# Fitting a minibinder around a tyrosine and a loop

Let's begin with a tyrosine, the only aromatic residue in our binding site. It sits on a helix of the target, a methylated-DNA-protein-cysteine methyltransferase related protein, near a loop carrying proline, threonine and leucine.

Here is the target: MEKPDSEPGEVPKHAAPSQPTASQTERCTALYAALAQVPAGCVVSYGELAAHAGLGRAARWVGRILSQLPDGTTLPWHRVICAGGRLGLPTGSHAGAEQRCRLRDEGVPVHNDRVDMPRYGWRPTEHSG

And here is our starting design, a helical minibinder of 67 residues: QSDEELEELLVEILAAIYLLFGGEDGEEVFERYFRRNGISERTARRLLAKARKKFRKYARKRKKKKR

Computed backbone of the complex, before any changes:
Amino acid sequence: MEKPDSEPGEVPKHAAPSQPTASQTERCTALYAALAQVPAGCVVSYGELAAHAGLGRAARWVGRILSQLPDGTTLPWHRVICAGGRLGLPTGSHAGAEQRCRLRDEGVPVHNDRVDMPRYGWRPTEHSG
Amino acid sequence: QSDEELEELLVEILAAIYLLFGGEDGEEVFERYFRRNGISERTARRLLAKARKKFRKYARKRKKKKR
Repeated sequence: MEKPDSEPGEVPKHAAPSQPTASQTERCTALYAALAQVPAGCVVSYGELAAHAGLGRAARWVGRILSQLPDGTTLPWHRVICAGGRLGLPTGSHAGAEQRCRLRDEGVPVHNDRVDMPRYGWRPTEHSG
Repeated sequence: QSDEELEELLVEILAAIYLLFGGEDGEEVFERYFRRNGISERTARRLLAKARKKFRKYARKRKKKKR
């Protein structure tokens, strides 16, 4: 019966969770690679990002992994939102406020915690460029 | 858009993986990834060195989390 790491600010003696398999590392690499491809001015849902990364139906897992990204990362986590266009991060949270700010700076309007997915949704299926 | 931008994204990805898994145990997976993508051994060493430096910076920020 192990408690999650619920002690913020404590330095982990061994910051290693369960030993990662090669499959776990490859899945996380694929996810981050897919994330890096989302252009400025576009958004994608957690589930769509999982599909683009070849991970199947893994929206919850994607959200968990993206929450681990460090402050100051250049990986565009702010472009990932809930299906249907709703922002999943609360306005009152630091991450939620940053997400909204960065989306607006990229020309993606955010109204009532929503983005117009038909207009701003990323469609990477164009194969003849 | 440029090769430099692509390398910076790859370094960011590698640093995030280091931070997520806490160390060097994943390096054989990175070696396999580099081979699959046609990245030379010399370039791989340079990218890993950059990623370790960035990982250390992020780890320090995480420990000093405030403001």

The binder's first helix lies across that tyrosine, Tyr32, and reaches the target loop running from Leu69 to Leu75. Its second helix meets the target around Thr25 and Glu26, and its third passes target Pro70.

Each trial modifies the best design so far. Every gain, loss or tie I describe is a computational estimate, and the structures too are computed rather than measured.

## Trial 1: Ala16Ile + Glu28Arg

With Ala16Ile + Glu28Arg, predicted affinity rises. On the binder's first helix, Ala16 touches only target Tyr32. Isoleucine keeps that contact and extends to Leu69, Pro70 and Leu75 in the target loop. Binder position 28, on the second helix, makes no lasting contact with either side chain, while binder Leu20, Phe21 and Tyr33 lose some packing.

The likely explanation is that isoleucine fills a hydrophobic space between helix and loop, though this pair alone cannot assign the credit. We carry both changes forward.

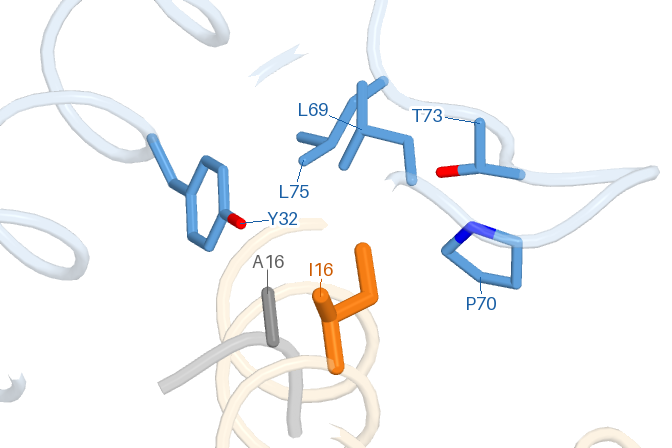
Here is Ala16Ile, with the old side chain in gray, the new one in orange, and target Tyr32, Leu69, Pro70, Thr73 and Leu75 in blue. These views use one predicted model apiece and draw its polar contacts as dashes; only those that persist from model to model count as bonds in the text.

## Trial 2: Phe30Arg + Tyr58Leu

Phe30Arg + Tyr58Leu is expected to hurt badly. Beforehand, Phe30 on the binder's second helix rests against target Thr29, and Tyr58 on its third helix against target Pro70. The variant cannot be placed reliably on the target, so we have no new contacts to inspect. Losing the aromatic rings may cost packing at the interface or within the binder itself.

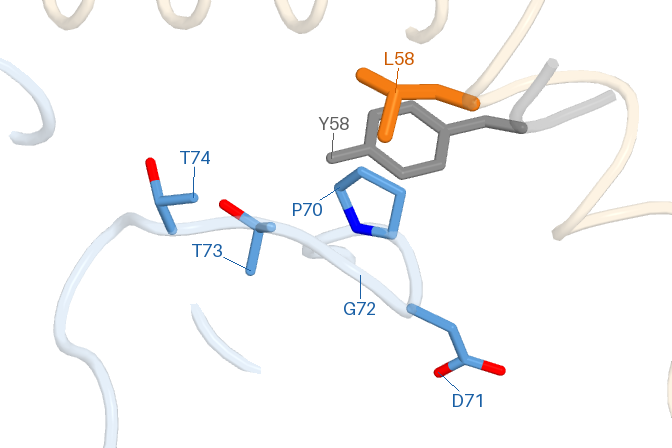
Tyr58Leu appears beside the target loop from Pro70 to Thr74.

## Trial 3: Phe21His

Predicted binding is stronger with Phe21His. This first-helix phenylalanine contacts target Gln24, Thr25 and Cys28. Histidine lets go of Gln24 but keeps the others, and binder Val29 gains a contact with target Thr29. A smaller, more polar ring plausibly suits this partly polar patch. His21 joins the best design so far.

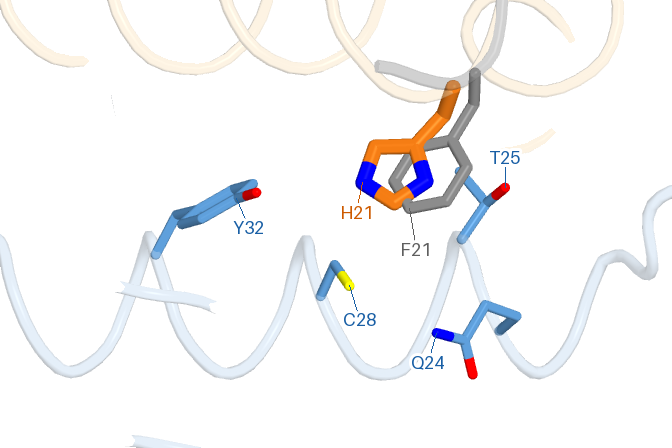
Phe21His is shown with target Gln24, Thr25, Cys28 and Tyr32.

## Trial 4: Glu12Ser + Phe30Asn

Glu12Ser + Phe30Asn is predicted to be severely damaging. Consider what Glu12 does from the binder's first helix: it hydrogen-bonds to target Thr73 and the backbone of Thr74, and lies against Thr73 and Leu75. Binder Phe30, by now, only grazes target Thr29.

No dependable arrangement emerges for the variant. Serine may be too short to reach the loop, but the asparagine could share the blame.

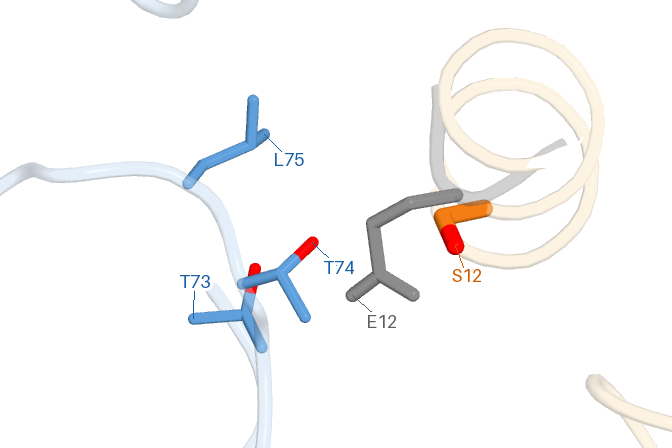
Glu12Ser is drawn next to target Thr73, Thr74 and Leu75.

## Trial 5: His21Met + Val29Asn

Now take His21Met + Val29Asn, where predicted affinity falls sharply. Methionine keeps target Cys28 but trades Thr25 for Gln24. On the binder's second helix, Val29 sits against target Thr25, Glu26 and Thr29, whereas asparagine touches Ala22 and Thr25. Binder Ile17 also loses target Thr25. Valine's methyl groups may fit the threonines better than a polar amide does, although either change could be responsible.

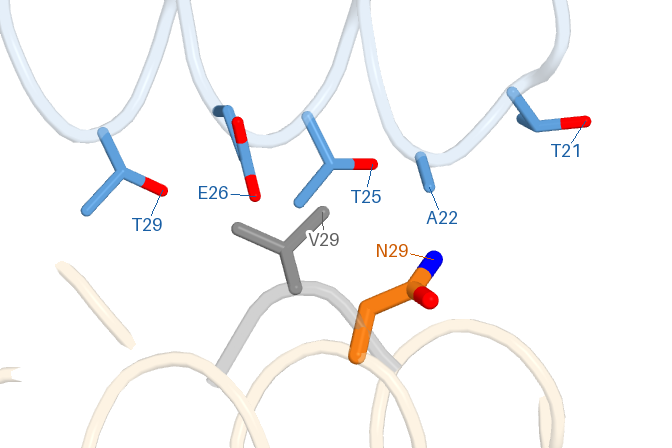
Val29Asn is pictured among target Ala22, Thr25, Glu26 and Thr29.

## Trial 6: Phe30His + Arg32Tyr

Phe30His + Arg32Tyr is expected to reduce affinity. Arg32, on the binder's second helix, forms a salt bridge with target Glu26, and binder Phe30 brushes target Thr29. Neither replacement holds a steady contact. Binder Val29 also loses Glu26, though binder His21 gains a hydrogen bond to target Thr25. A neutral tyrosine cannot supply the charge pairing, which is a reasonable suspect here.

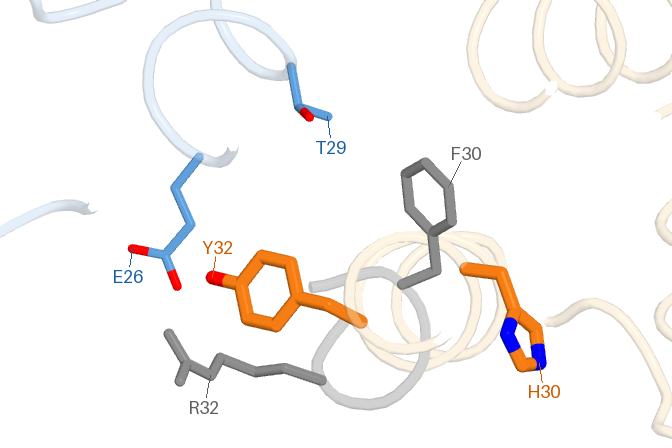
Phe30His + Arg32Tyr is shown with target Glu26 and Thr29.

## Trial 7: His21Phe + Tyr58Leu

For His21Phe + Tyr58Leu, predicted binding is much weaker. Yet phenylalanine still meets target Thr25 and Cys28, and leucine still meets target Pro70. Elsewhere, binder Phe30 settles onto target Thr29, and binder Ile17 leaves Thr25. These contacts don't explain so large a drop, although its direction agrees with the preference for histidine in trial 3.

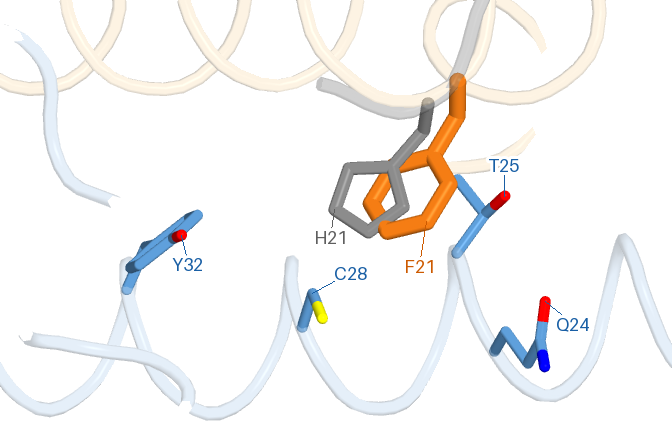
Target Gln24, Thr25, Cys28 and Tyr32 accompany His21Phe in this view.

## Trial 8: Glu12Asp + Tyr58Arg

Glu12Asp + Tyr58Arg is expected to hurt. Aspartate preserves the hydrogen bonds to the target loop and adds one to Thr74, but no longer touches Leu75. Arginine takes over the contact with target Pro70, and binder Leu9 gains target Thr74 and Leu75.

Notice that added contacts need not improve a prediction. Glutamate's extra methylene may matter, or tyrosine's ring, or both.

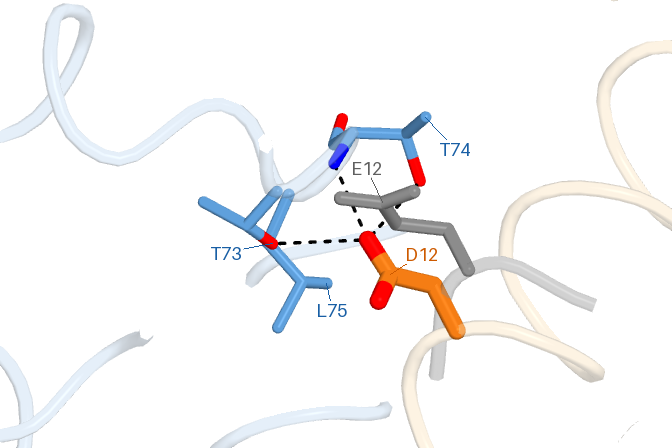
Glu12Asp appears with target Thr73, Thr74 and Leu75.

## Trial 9: Ile16Val + Tyr58Trp

With Ile16Val + Tyr58Trp, predicted affinity falls. Valine retains target Tyr32, Leu69 and Pro70 but misses Leu75. Tryptophan keeps target Pro70, adds Thr73 and hydrogen-bonds to the backbone of Asp71. Elsewhere, binder Ile13 gains target Ala33, binder His21 hydrogen-bonds to target Tyr32, and binder Ile17 loses target Thr25. The shorter reach at position 16 may outweigh the additions, though the bulky tryptophan could carry its own cost.

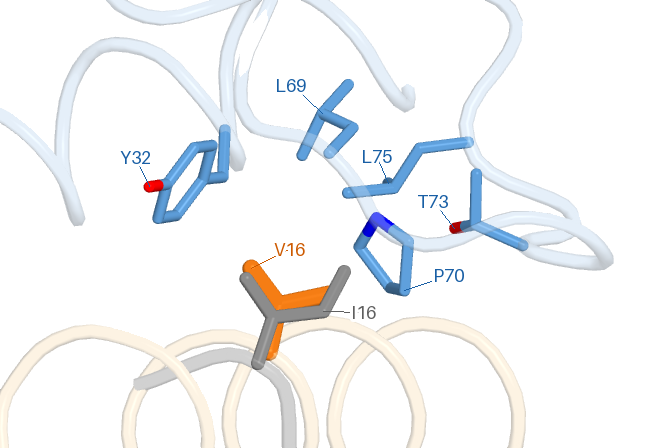
Ile16Val is shown amid target Tyr32, Leu69, Pro70 and Leu75.

## Trial 10: Leu9Gln + Tyr58Leu

Leu9Gln + Tyr58Leu is predicted to be damaging. Position 9, on the binder's first helix, touches target Ala36 before and after, and binder Ile13 picks up target Ala33. But where Tyr58 lies against target Pro70, leucine merely skims Pro70 and Asp71. Aromatic faces often pair well with proline, so the missing ring is a plausible cause, though it is not tested alone.

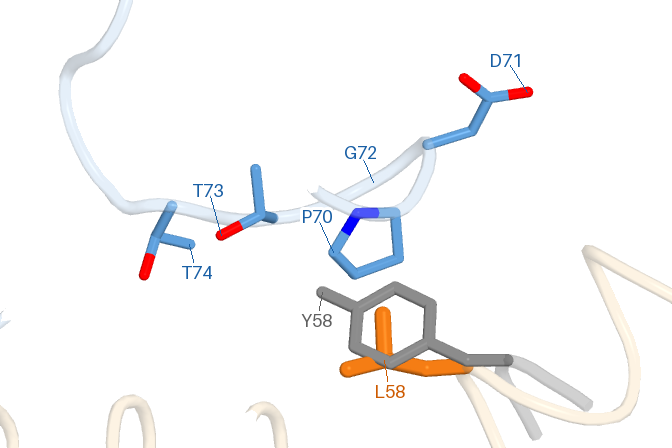
This view shows Tyr58Leu near target Pro70, Asp71 and Thr73.

## Trial 11: His21Phe + Tyr58Phe

His21Phe + Tyr58Phe is expected to reduce affinity greatly. The new Phe21 keeps target Thr25 and Cys28 and adds Gln24, while Phe58 keeps target Pro70 and adds Thr73. Binder Glu12 slips away from target Leu75. Both changes remove polar atoms from a ring, but the contacts offer no clear reason for a loss this size.

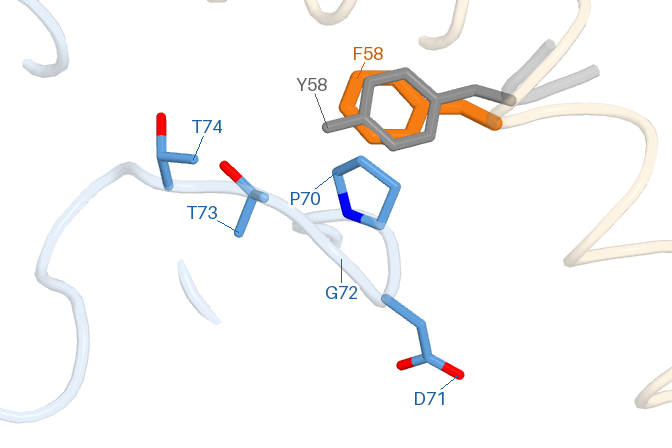
Tyr58Phe is drawn alongside target residues Pro70 through Thr74.

## Trial 12: Ile16Ala

Under Ile16Ala, predicted binding is far weaker. Alanine touches target Tyr32 but gives up Leu69, Pro70 and Leu75, and binder Ile17 loses target Thr25. Because binder Arg28 stays in place, this separates the changes from trial 1. The isoleucine matters in its own right, most likely because it spans the gap from helix to loop.

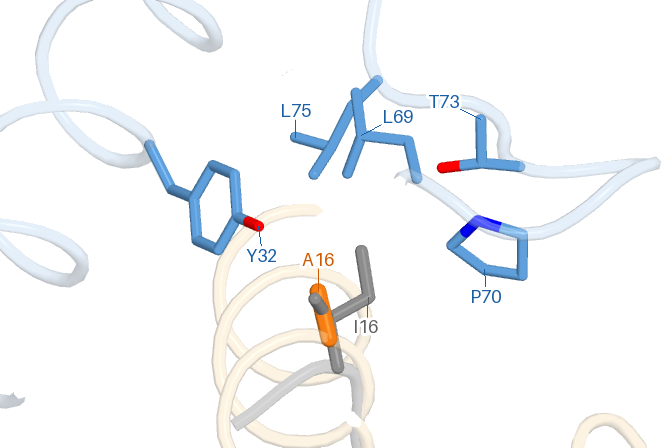
Ile16Ala is pictured with target Tyr32, Leu69, Pro70 and Leu75.

## Trial 13: Ile16Arg + Leu19Gly

Next comes Ile16Arg + Leu19Gly, and predicted affinity falls steeply. Binder Ile16 occupies the space beside target Tyr32, and its first-helix neighbor Leu19 leans on target Pro70. The variant has no trustworthy placement, so we can only infer the trouble. Arginine brings charge into a hydrophobic spot, while glycine removes a side chain and tends to destabilize helices.

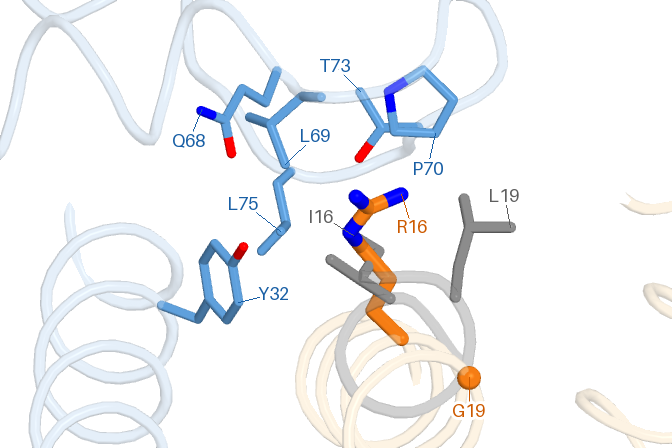
Ile16Arg + Leu19Gly appears with target Tyr32, Gln68, Leu69, Pro70 and Leu75.

## Trial 14: Val29Lys

Val29Lys is predicted to be highly damaging. Valine nestles against target Thr25, Glu26 and Thr29; with lysine, the binder's position becomes uncertain. You might expect a positive charge to be welcome near Glu26, but this spot appears to favor a compact, nonpolar side chain. That reading also fits the asparagine in trial 5.

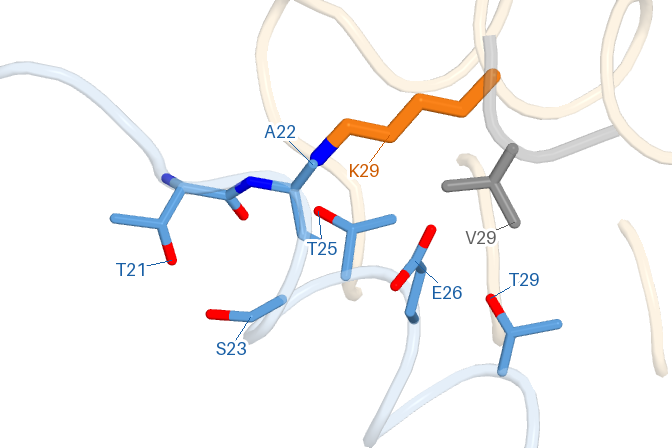
Val29Lys is laid onto the earlier design's pose, near target Ala22, Thr25, Glu26 and Thr29.

## Trial 15: Asp25Glu

Asp25Glu is predicted to be tolerated, with essentially no net effect. This aspartate on the binder's second helix touches target Thr25. Glutamate also reaches target Ala22, and binder His21 gains a hydrogen bond to Thr25. The same charge on a longer arm apparently makes little difference, and we keep the aspartate.

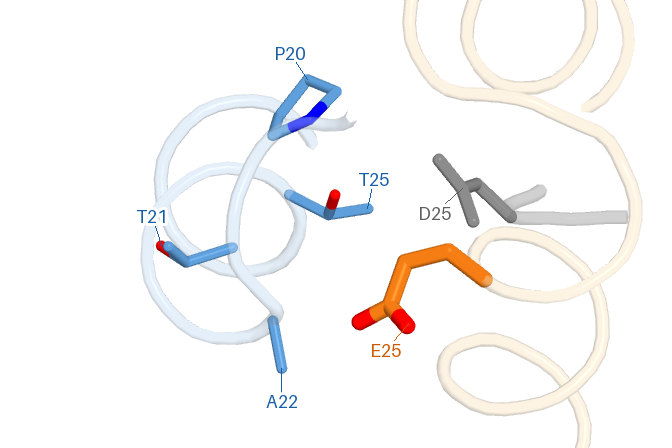
Asp25Glu is shown beside target Pro20, Thr21, Ala22 and Thr25.

## Trial 16: Leu9Asn + Ile17Val

Leu9Asn + Ile17Val is expected to enhance affinity. Both positions lie on the binder's first helix. Asparagine keeps leucine's contact with target Ala36, while valine keeps target Tyr32 and releases Thr25 and Thr29. Meanwhile, binder Ile13 gains target Ala33, and binder His21 hydrogen-bonds to Tyr32.

Perhaps the smaller valine lets its neighbors settle around the tyrosine. But those same gains appear in trial 9, so they cannot be the whole explanation, and neither change is isolated. We keep both.

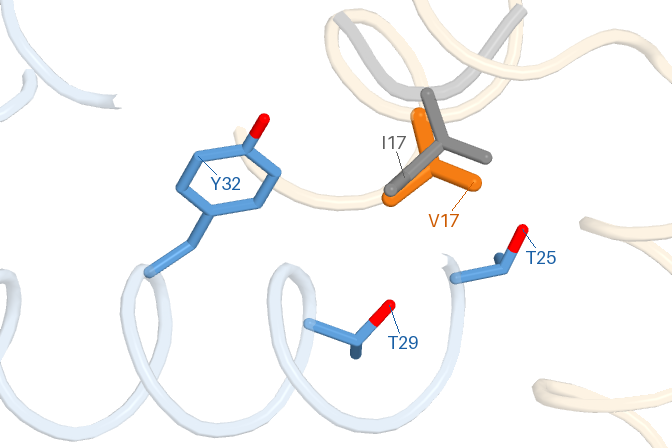
Ile17Val is drawn with target Thr25, Thr29 and Tyr32.

## What this target wants from a binder

The best design overall carries Leu9Asn + Ala16Ile + Ile17Val + Phe21His + Glu28Arg. Its predicted binding is far stronger than the starting design's, and its interface is modeled with confidence.

Here is its sequence: QSDEELEENLVEILAIVYLLHGGEDGERVFERYFRRNGISERTARRLLAKARKKFRKYARKRKKKKR

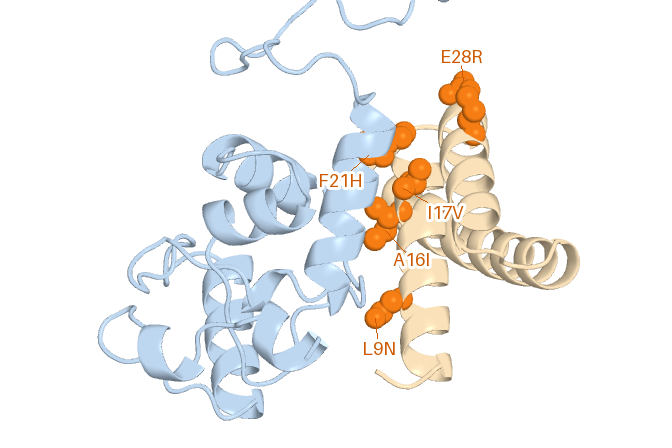
The whole final complex shows the target in pale blue and the binder in pale orange, with side chains that differ from the start as orange spheres.

So what should you take away? Most clearly, the predictions favor isoleucine at binder position 16, a hydrophobic side chain long enough to connect target Tyr32 with Leu69, Pro70 and Leu75. Binder Ile13, Val17 and Leu19 complete the nearby packing. Along the target helix, single changes support histidine over phenylalanine at binder position 21 and a compact valine at 29.

The predictions also favor keeping binder Glu12 for hydrogen bonds to the target loop, Arg32 for its salt bridge with target Glu26, and Tyr58 against target Pro70, though that evidence comes from paired changes. The final model adds an untested salt bridge from binder Lys65 to target Asp71. There seems to be some freedom at binder position 9, which accepts asparagine, and at 25, which accepts either acid.

Finally, the predictions argue against shrinking position 16, putting charge at 16 or 29, or swapping binder Phe30 for a polar residue, although Phe30 is never changed alone. They also caution against choosing a side chain simply because it touches more of the target.